The surface this minibinder covered on the Actinomycetes acyl carrier protein was mostly helical, with an acidic region on one side and a run of alanines, leucines and isoleucines on the other. All the structures here were computer models, and every effect on binding was predicted from them, not measured.

Target sequence: MNSSQAVPTATTPEAAFEEAVFEEVGGMLHAVLGEYGGVVDAGITMDTRFHDDLDLESIDLVTLGGHLQARYGELVNFAEYLAGLGLEEIIDLTVGQLVEHITGCLRAAEER

Starting binder, 64 residues: SWQEVFDETVSENSDFFSQDPFLVEAFRKFLQFDVGGLSPEEAERRARRIKRRIKRYVAKLAAQ

Folding the sequences together gives this model.
């Protein structure tokens, strides 16, 4: 009997899954920033702010949403997520908040 | 005004913006922040630059 369906055996399946999502989001951010000829700082972390730290504009977030749709399909809707946030939440939005949201969406889909 | 540029951007790329009922509102919120605190002329100039970037992005998607 296959006792281990989980690919990672790190601290917890939840932590490993979140780390994988973080790495994918980081790659999408590098693609968004690098396609405009900018140098993407390799210092993206869970605390990185989209607006204040990455200087992203609305088009960059729209572009990120396109990458998210391509990767996660209908399981994750970035536009719906942003539409539900208040103004102060958007100003302070971090990579970690997005990663946590995506992780939650993907886990909910698995629990069905 | 930047609001007019916003309306132009959505209407000229309606196929892209119609794919998700939340996309227009999300874009409005972020564009409003992008231009917040700018003079009306600066805000419109910023919005038109963003409009051009969206047009290029949408065209790139259509080529895939």
């Amino acid at each position: 009997m296959n006792s281990s369906q989980a690919v990672p055996t790190a601290t917890t399946p939840e932590a490993a899954f979140e780390e994988a999502v973080f790495e994918e989001v980081g790659g999408m951010l590098h693609a968004v920033l690098g396609e405009y000829g900018g140098v993407v700082d390799a210092g993206i972390t869970m605390d990185t702010r989209f607006h204040d730290d990455l200087d992203l504009e609305s088009i960059d977030l729209v572009t990120l949403g396109g990458h998210l749709q391509a990767r996660y399909g209908e399981l994750v809707n970035f536009a719906e997520y942003l539409a539900g946030l208040g103004l102060e939440e958007i100003i302070d939005l971090t990579v970690g908040q997005l990663v946590e949201h995506i992780t939650g969406c993907l886990r909910a889909a698995e629990e069905r | 005004s930047w609001q007019e540029v916003f309306d132009e951007t959505v209407s000229e790329n309606s196929d892209f913006f119609s794919q998700d009922p939340f996309l227009v509102e999300a874009f409005r919120k972020f564009l409003q922040f992008d231009v917040g605190g700018l003079s009306p002329e600066e805000a419109e100039r910023r919005a038109r630059r963003i409009k051009r970037r969206i047009k290029r992005y949408v065209a790139k998607l259509a080529a895939q």

At the start, the binder's helix 3 spanned the target from S58 to the A79–I91 stretch, while helix 4 lay along target E57, I59, D60 and T63. Each step below was compared with the baseline, meaning the best design up to that point, and all substitutions were in the binder.

In step 1, the predicted binding call for K29→L + R53→M + Y57→M was a loss. K29, in helix 3, had hydrogen-bonded to the backbone of target A83 and L85. In helix 4, R53 had formed salt bridges with target E57 and D60, and Y57 had rested on target T63. The variant could not be placed reliably. Losing those polar partners plausibly hurt, but no single substitution could be blamed.

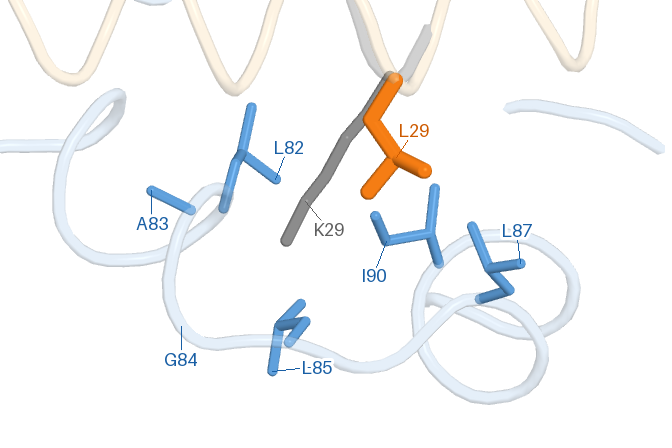
K29→L overlaid on the earlier pose near target A83, L85 and I90, with the old side chain gray, the new one orange and target residues blue. These views use one predicted model apiece and draw its polar contacts as dashes; the text counts only contacts that most of the models share.

With F30→D + R46→E + Y57→M in step 2, the binder ended up weaker in the prediction. F30, in helix 3, had lain against target S58, L61, L82 and I90, and R46, in helix 4, had paired with target E57. No dependable binding geometry emerged. Adding carboxylates beside an acidic region may have caused repulsion, though Y57 changed too.

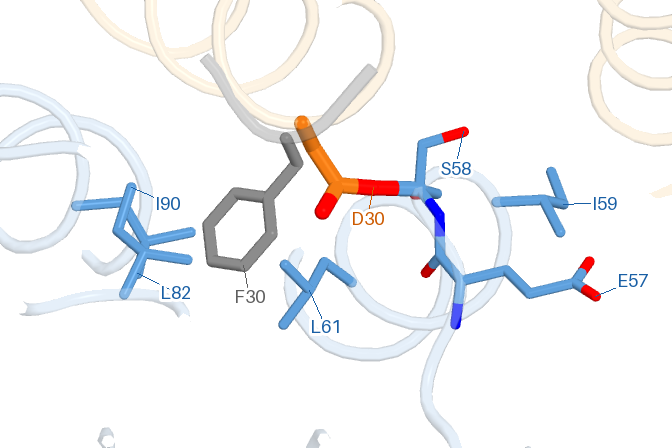
F30→D among target S58, L61, L82 and I90.

Against the baseline, step 3's D34→T lost on predicted affinity. D34, in helix 3, had nestled against target E57 and S58, hydrogen-bonding to both the backbone and side chain of that serine. The variant's placement was uncertain, but a threonine hydroxyl probably could not stand in for a carboxylate there.

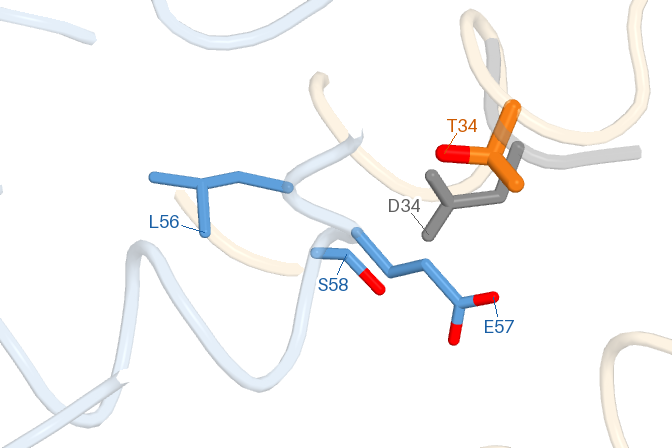
D34→T beside target L56, E57 and S58.

For F22→W in step 4, the computed call was no change. Either ring at this helix 3 position covered target A79, E80 and A83. The larger indole found no new partner, and F22 stayed.

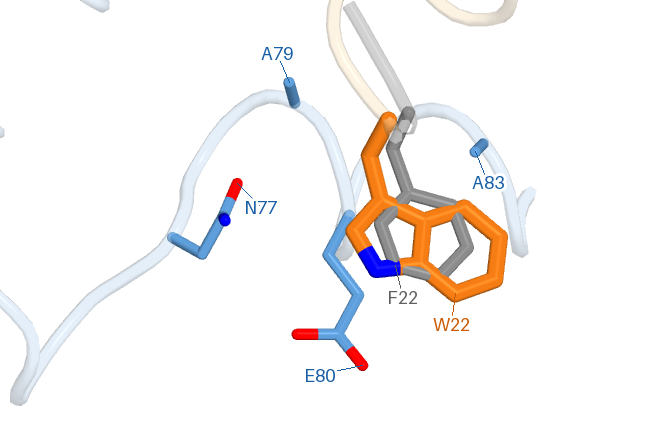
F22→W over target A79, E80 and A83.

Step 5 swapped in L23→I, and the binder was expected to bind much like the baseline. Both isomers reached from helix 3 to target A79. Binder R53 lost contact with target Y36 at no evident cost, and the substitution was not kept.

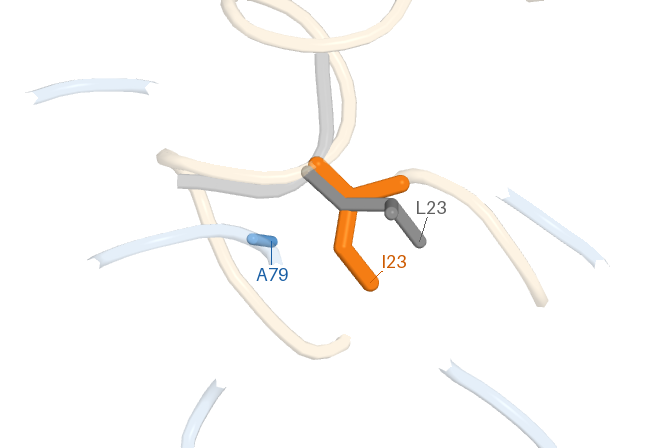
L23→I next to target A79.

In step 6, the D34→V variant lost to the baseline on modelled affinity. Valine's side chain could make neither of the hydrogen bonds to target S58, and the model settled on no trustworthy arrangement. Together with the threonine result, this suggested that the site preferred a carboxylate, although both replacements were also β-branched, a shape that helices tend to disfavor.

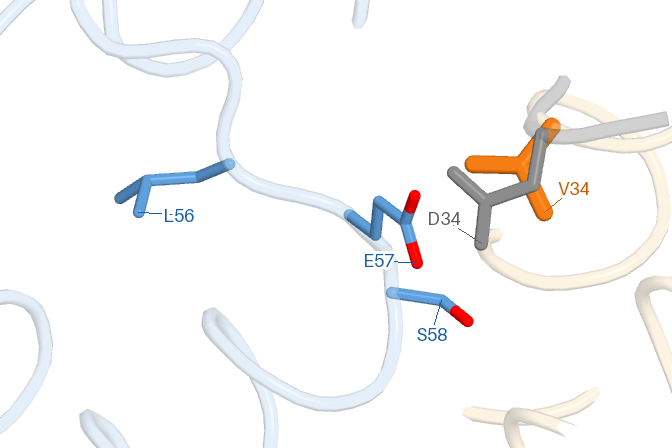
D34→V beside target L56, E57 and S58.

The predicted call for R49→K in step 7 was no change. The helix 4 arginine had made a salt bridge with target E57, whereas the shorter lysine held no consistent contact. That bridge looked dispensable, perhaps because binder R46 and R53 engaged the same glutamate. R49 remained.

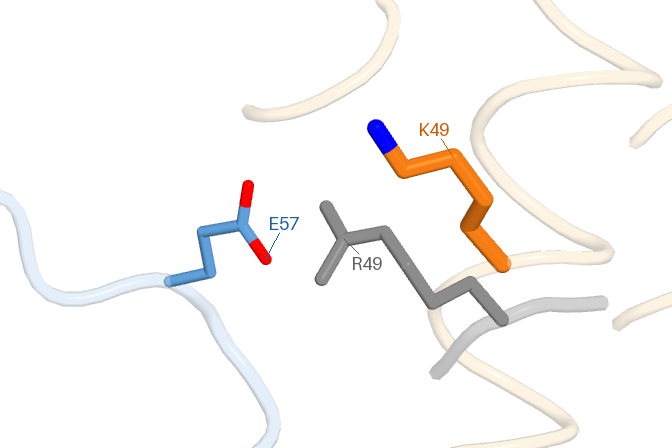
R49→K near target E57.

With D20→N in step 8, modelled binding ended up about level with the baseline. This loop residue hydrogen-bonded to target N77 as either acid or amide, so the charge seemed unnecessary. The starting design was still the baseline.

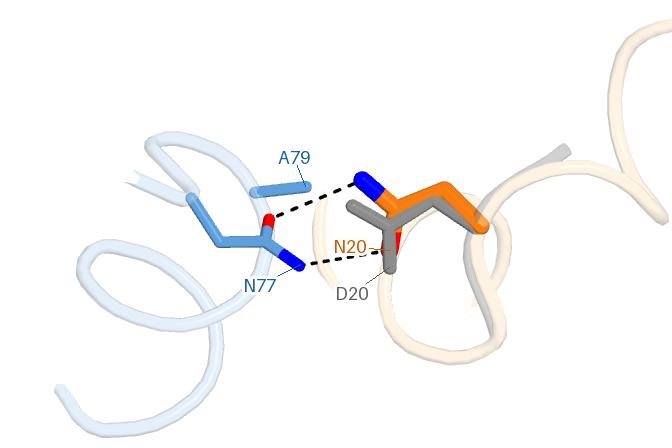
D20→N near target N77 and A79.

In step 9, the F33→V variant won on predicted affinity by a wide margin. From helix 3, phenylalanine had contacted only target I91, while valine met target H51, I90 and I91. Binder K29 and Q32 also gained target L87, and binder F30 traded target L82 for E57. The ring had probably been too bulky to let this part of the helix settle. V33 entered the baseline.

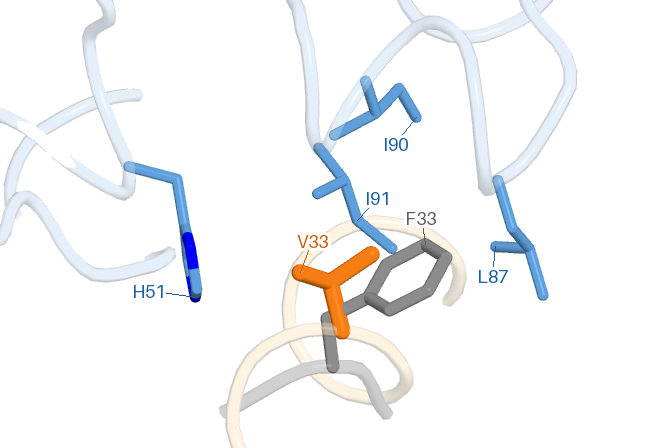
F33→V among target H51, L87, I90 and I91.

For A26→L in step 10, the computed call was a large loss. In the new baseline, this helix 3 alanine sat against target A79 and L82, and leucine touched the same residues. Binder F30 reverted from target E57 to L82, hinting that the extra bulk had undone part of the previous rearrangement. A26 stayed.

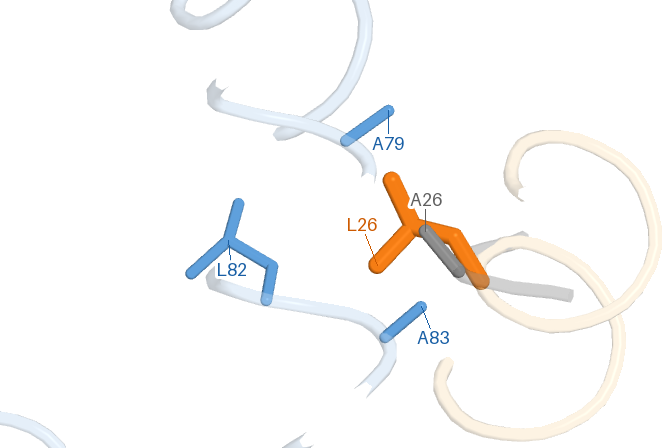
A26→L facing target A79, L82 and A83.

Step 11 swapped in F22→R + D34→A + R53→F, and the binder was predicted to be far weaker. The substitutions removed the ring over target A79, E80 and A83, the carboxylate that bonded to target S58, and the charge that paired with target E57 and D60. No reliable complex was obtained. Earlier steps made D34 a suspect, but its share could not be separated.

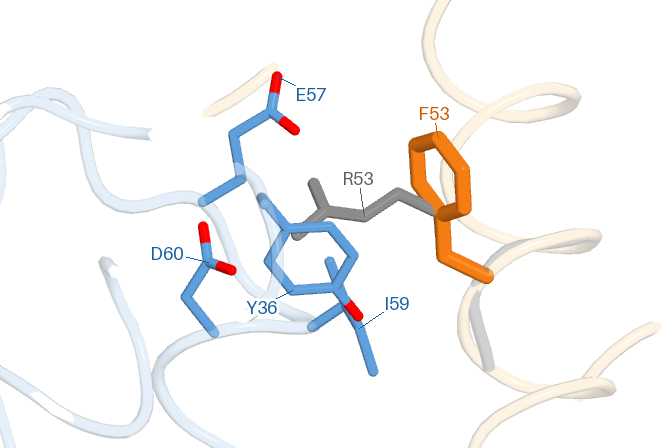
R53→F overlaid on the earlier pose near target Y36, E57, I59 and D60.

Against the baseline, step 12's D20→F + V33→W + I54→M lost heavily on modelled affinity. F20 touched target Q69 in place of the hydrogen bond to target N77. W33 kept target H51 and I91 but lost I90, and M54, in helix 4, added target V62 to I59. Binder A26, K29 and D34 lost their packing against target L82, L87 and E57, respectively. Renewed crowding at position 33 would fit step 9, though it was not tested alone.

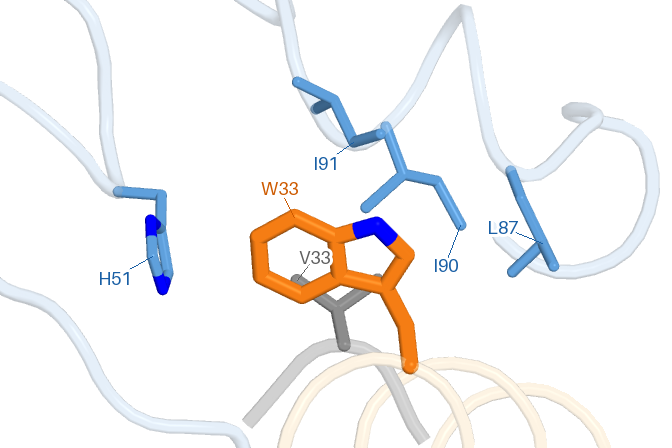
V33→W among target H51, L87, I90 and I91.

In step 13, the predicted call for L31→F + G36→K + I54→V was a large gain. In helix 3, L31 had only grazed target S58, whereas F31 lay against it. The loop glycine had had no lasting partner, but lysine's long side chain reached target I91. V54 kept the contact with target I59, and binder F27 gained target V62. Broader coverage may have explained the gain, but no substitution was isolated, and all three were carried forward.

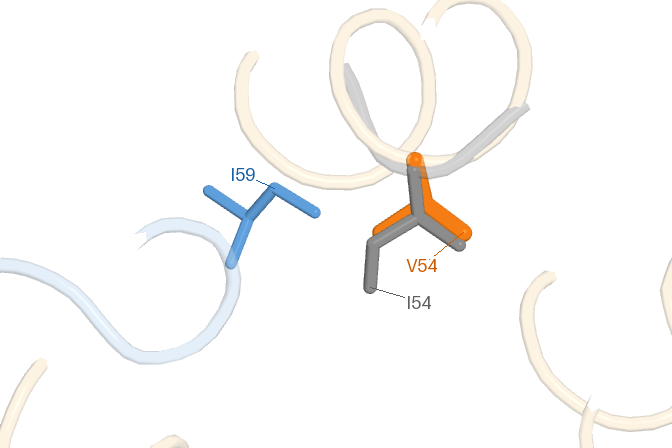
I54→V next to target I59.

With Q32→I in step 14, the binder ended up much like the baseline in computed binding. Both side chains leaned from helix 3 onto target L87, and binder F30 picked up target H51. A more hydrophobic residue brought no clear advantage, so Q32 stayed.

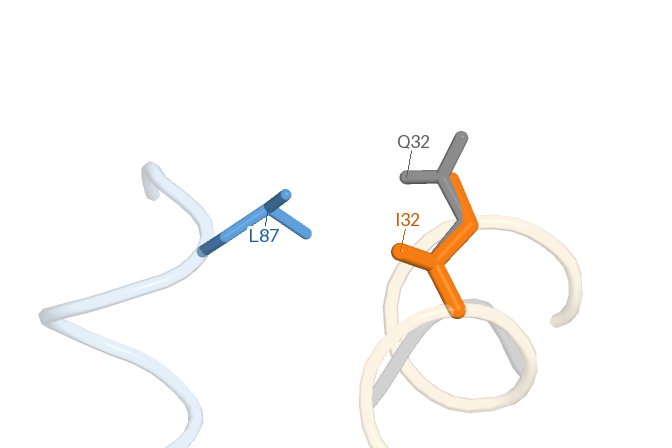
Q32→I next to target L87.

In step 15, the D20→L variant lost on predicted affinity. Leucine gave up the hydrogen bond to target N77 and merely brushed target Q69, although binder R53 regained target Y36. Since asparagine had been tolerated, this loop position appeared to need hydrogen bonding more than charge. D20 was retained.

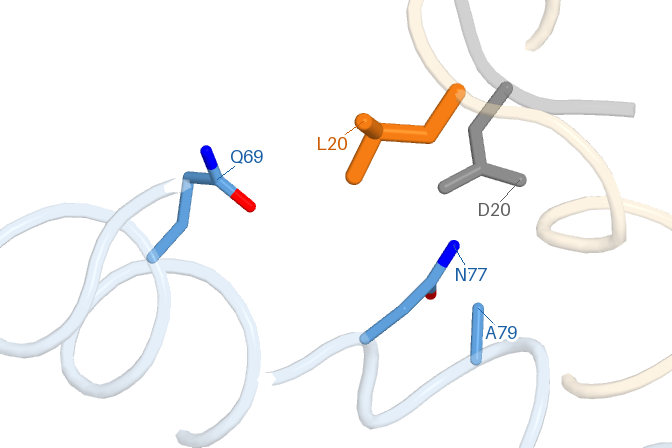
D20→L near target Q69, N77 and A79.

The modelled call for K29→M in step 16 was no change. Methionine lost the hydrogen bonds to the backbone of target A83 and L85, but kept target I90 and touched G86. Binder R53 again reached target Y36. A long nonpolar chain apparently sufficed here, and K29 stayed.

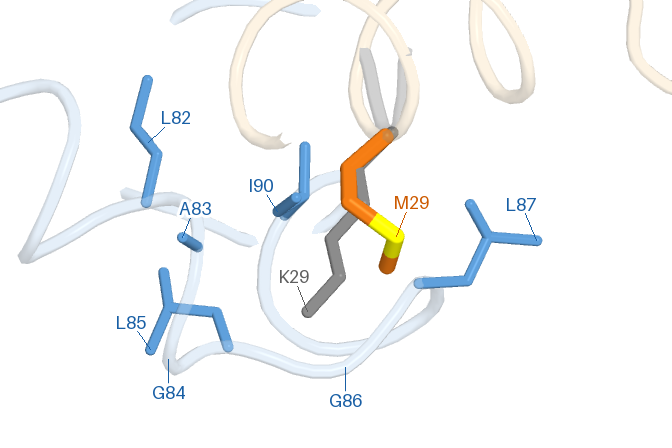
K29→M near target A83, L85, G86 and I90.

Step 17 swapped in F30→A, and the design ended up a stronger predicted binder. The ring had touched target L56, E57, S58, L61 and I90, while alanine touched only S58. Binder F31 lost target S58, and binder V33 gained target L87. The contacts alone did not explain the improvement, though the ring may have been crowding the interface. A30 joined the baseline. Aspartate at this position in step 2 had also been smaller, but it had brought a charge and two other substitutions.

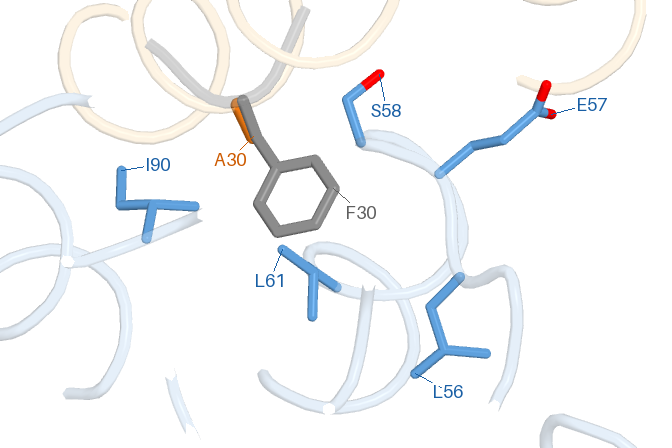
F30→A among target L56, E57, S58, L61 and I90.

Against this baseline, L23→I in step 18 tied on computed affinity. Leucine had rested on target A79, and isoleucine only skimmed it. As in step 5, the choice of isomer seemed to matter little, and L23 remained.

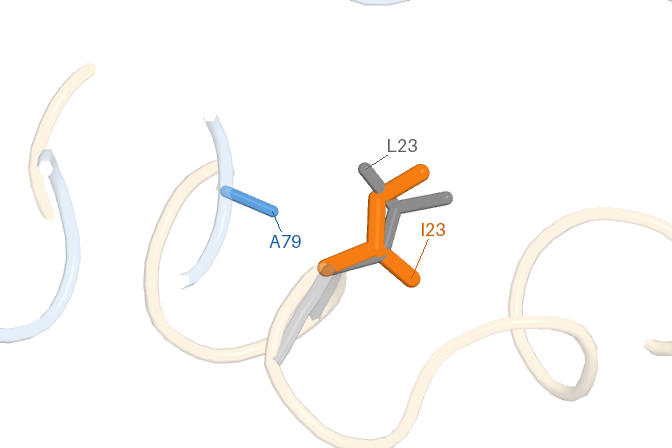
L23→I beside target A79.

In step 19, the predicted call for V54→L was no change. Both aliphatic side chains met target I59, and V54 was kept. The tie suggested that valine's small size was not essential there.

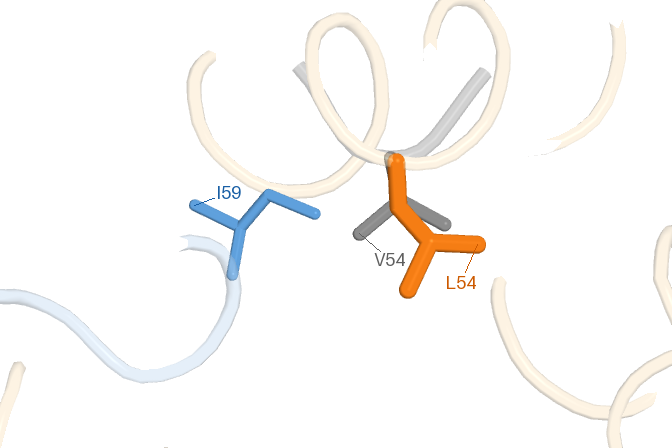
V54→L beside target I59.

The best design overall came from step 17. It carried F30→A + L31→F + F33→V + G36→K + I54→V and was predicted to bind far better than the start. Its interface was modelled with confidence and also showed a salt bridge from binder K36 to target E88.

Final sequence: SWQEVFDETVSENSDFFSQDPFLVEAFRKAFQVDVKGLSPEEAERRARRIKRRVKRYVAKLAAQ

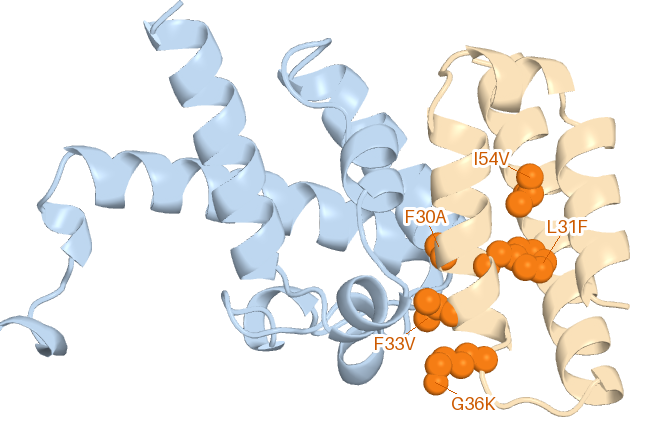
The whole final complex, with the target pale blue, the binder pale orange and the side chains that differ from the start as orange spheres.

Taken together, the predictions favored small side chains along the contact face of binder helix 3: alanine at 26 against target A79 and L82, alanine at 30 against target S58, and valine at 33 against target H51, L87, I90 and I91. Larger residues fared worse at each position, even when they touched more of the target.

They also favored two polar anchors on the binder, an aspartate at 34 for target S58 and an aspartate or asparagine at 20 for target N77. The best design kept arginines at 46, 49 and 53 facing the acidic patch of target E57 and D60, although R49 tolerated lysine and the other two were never changed alone. Binder F31, K36 and V54 were supported only as a set.

There was more latitude elsewhere in the binder. The models accepted either aromatic tried at 22, either aliphatic isomer at 23, lysine or methionine at 29, glutamine or isoleucine at 32, and valine or leucine at 54. What they argued against was bulk at 26, 30 and 33, giving up the hydrogen bonds at 20 or 34 and, more tentatively, adding acids or removing positive charge opposite the target's acidic patch.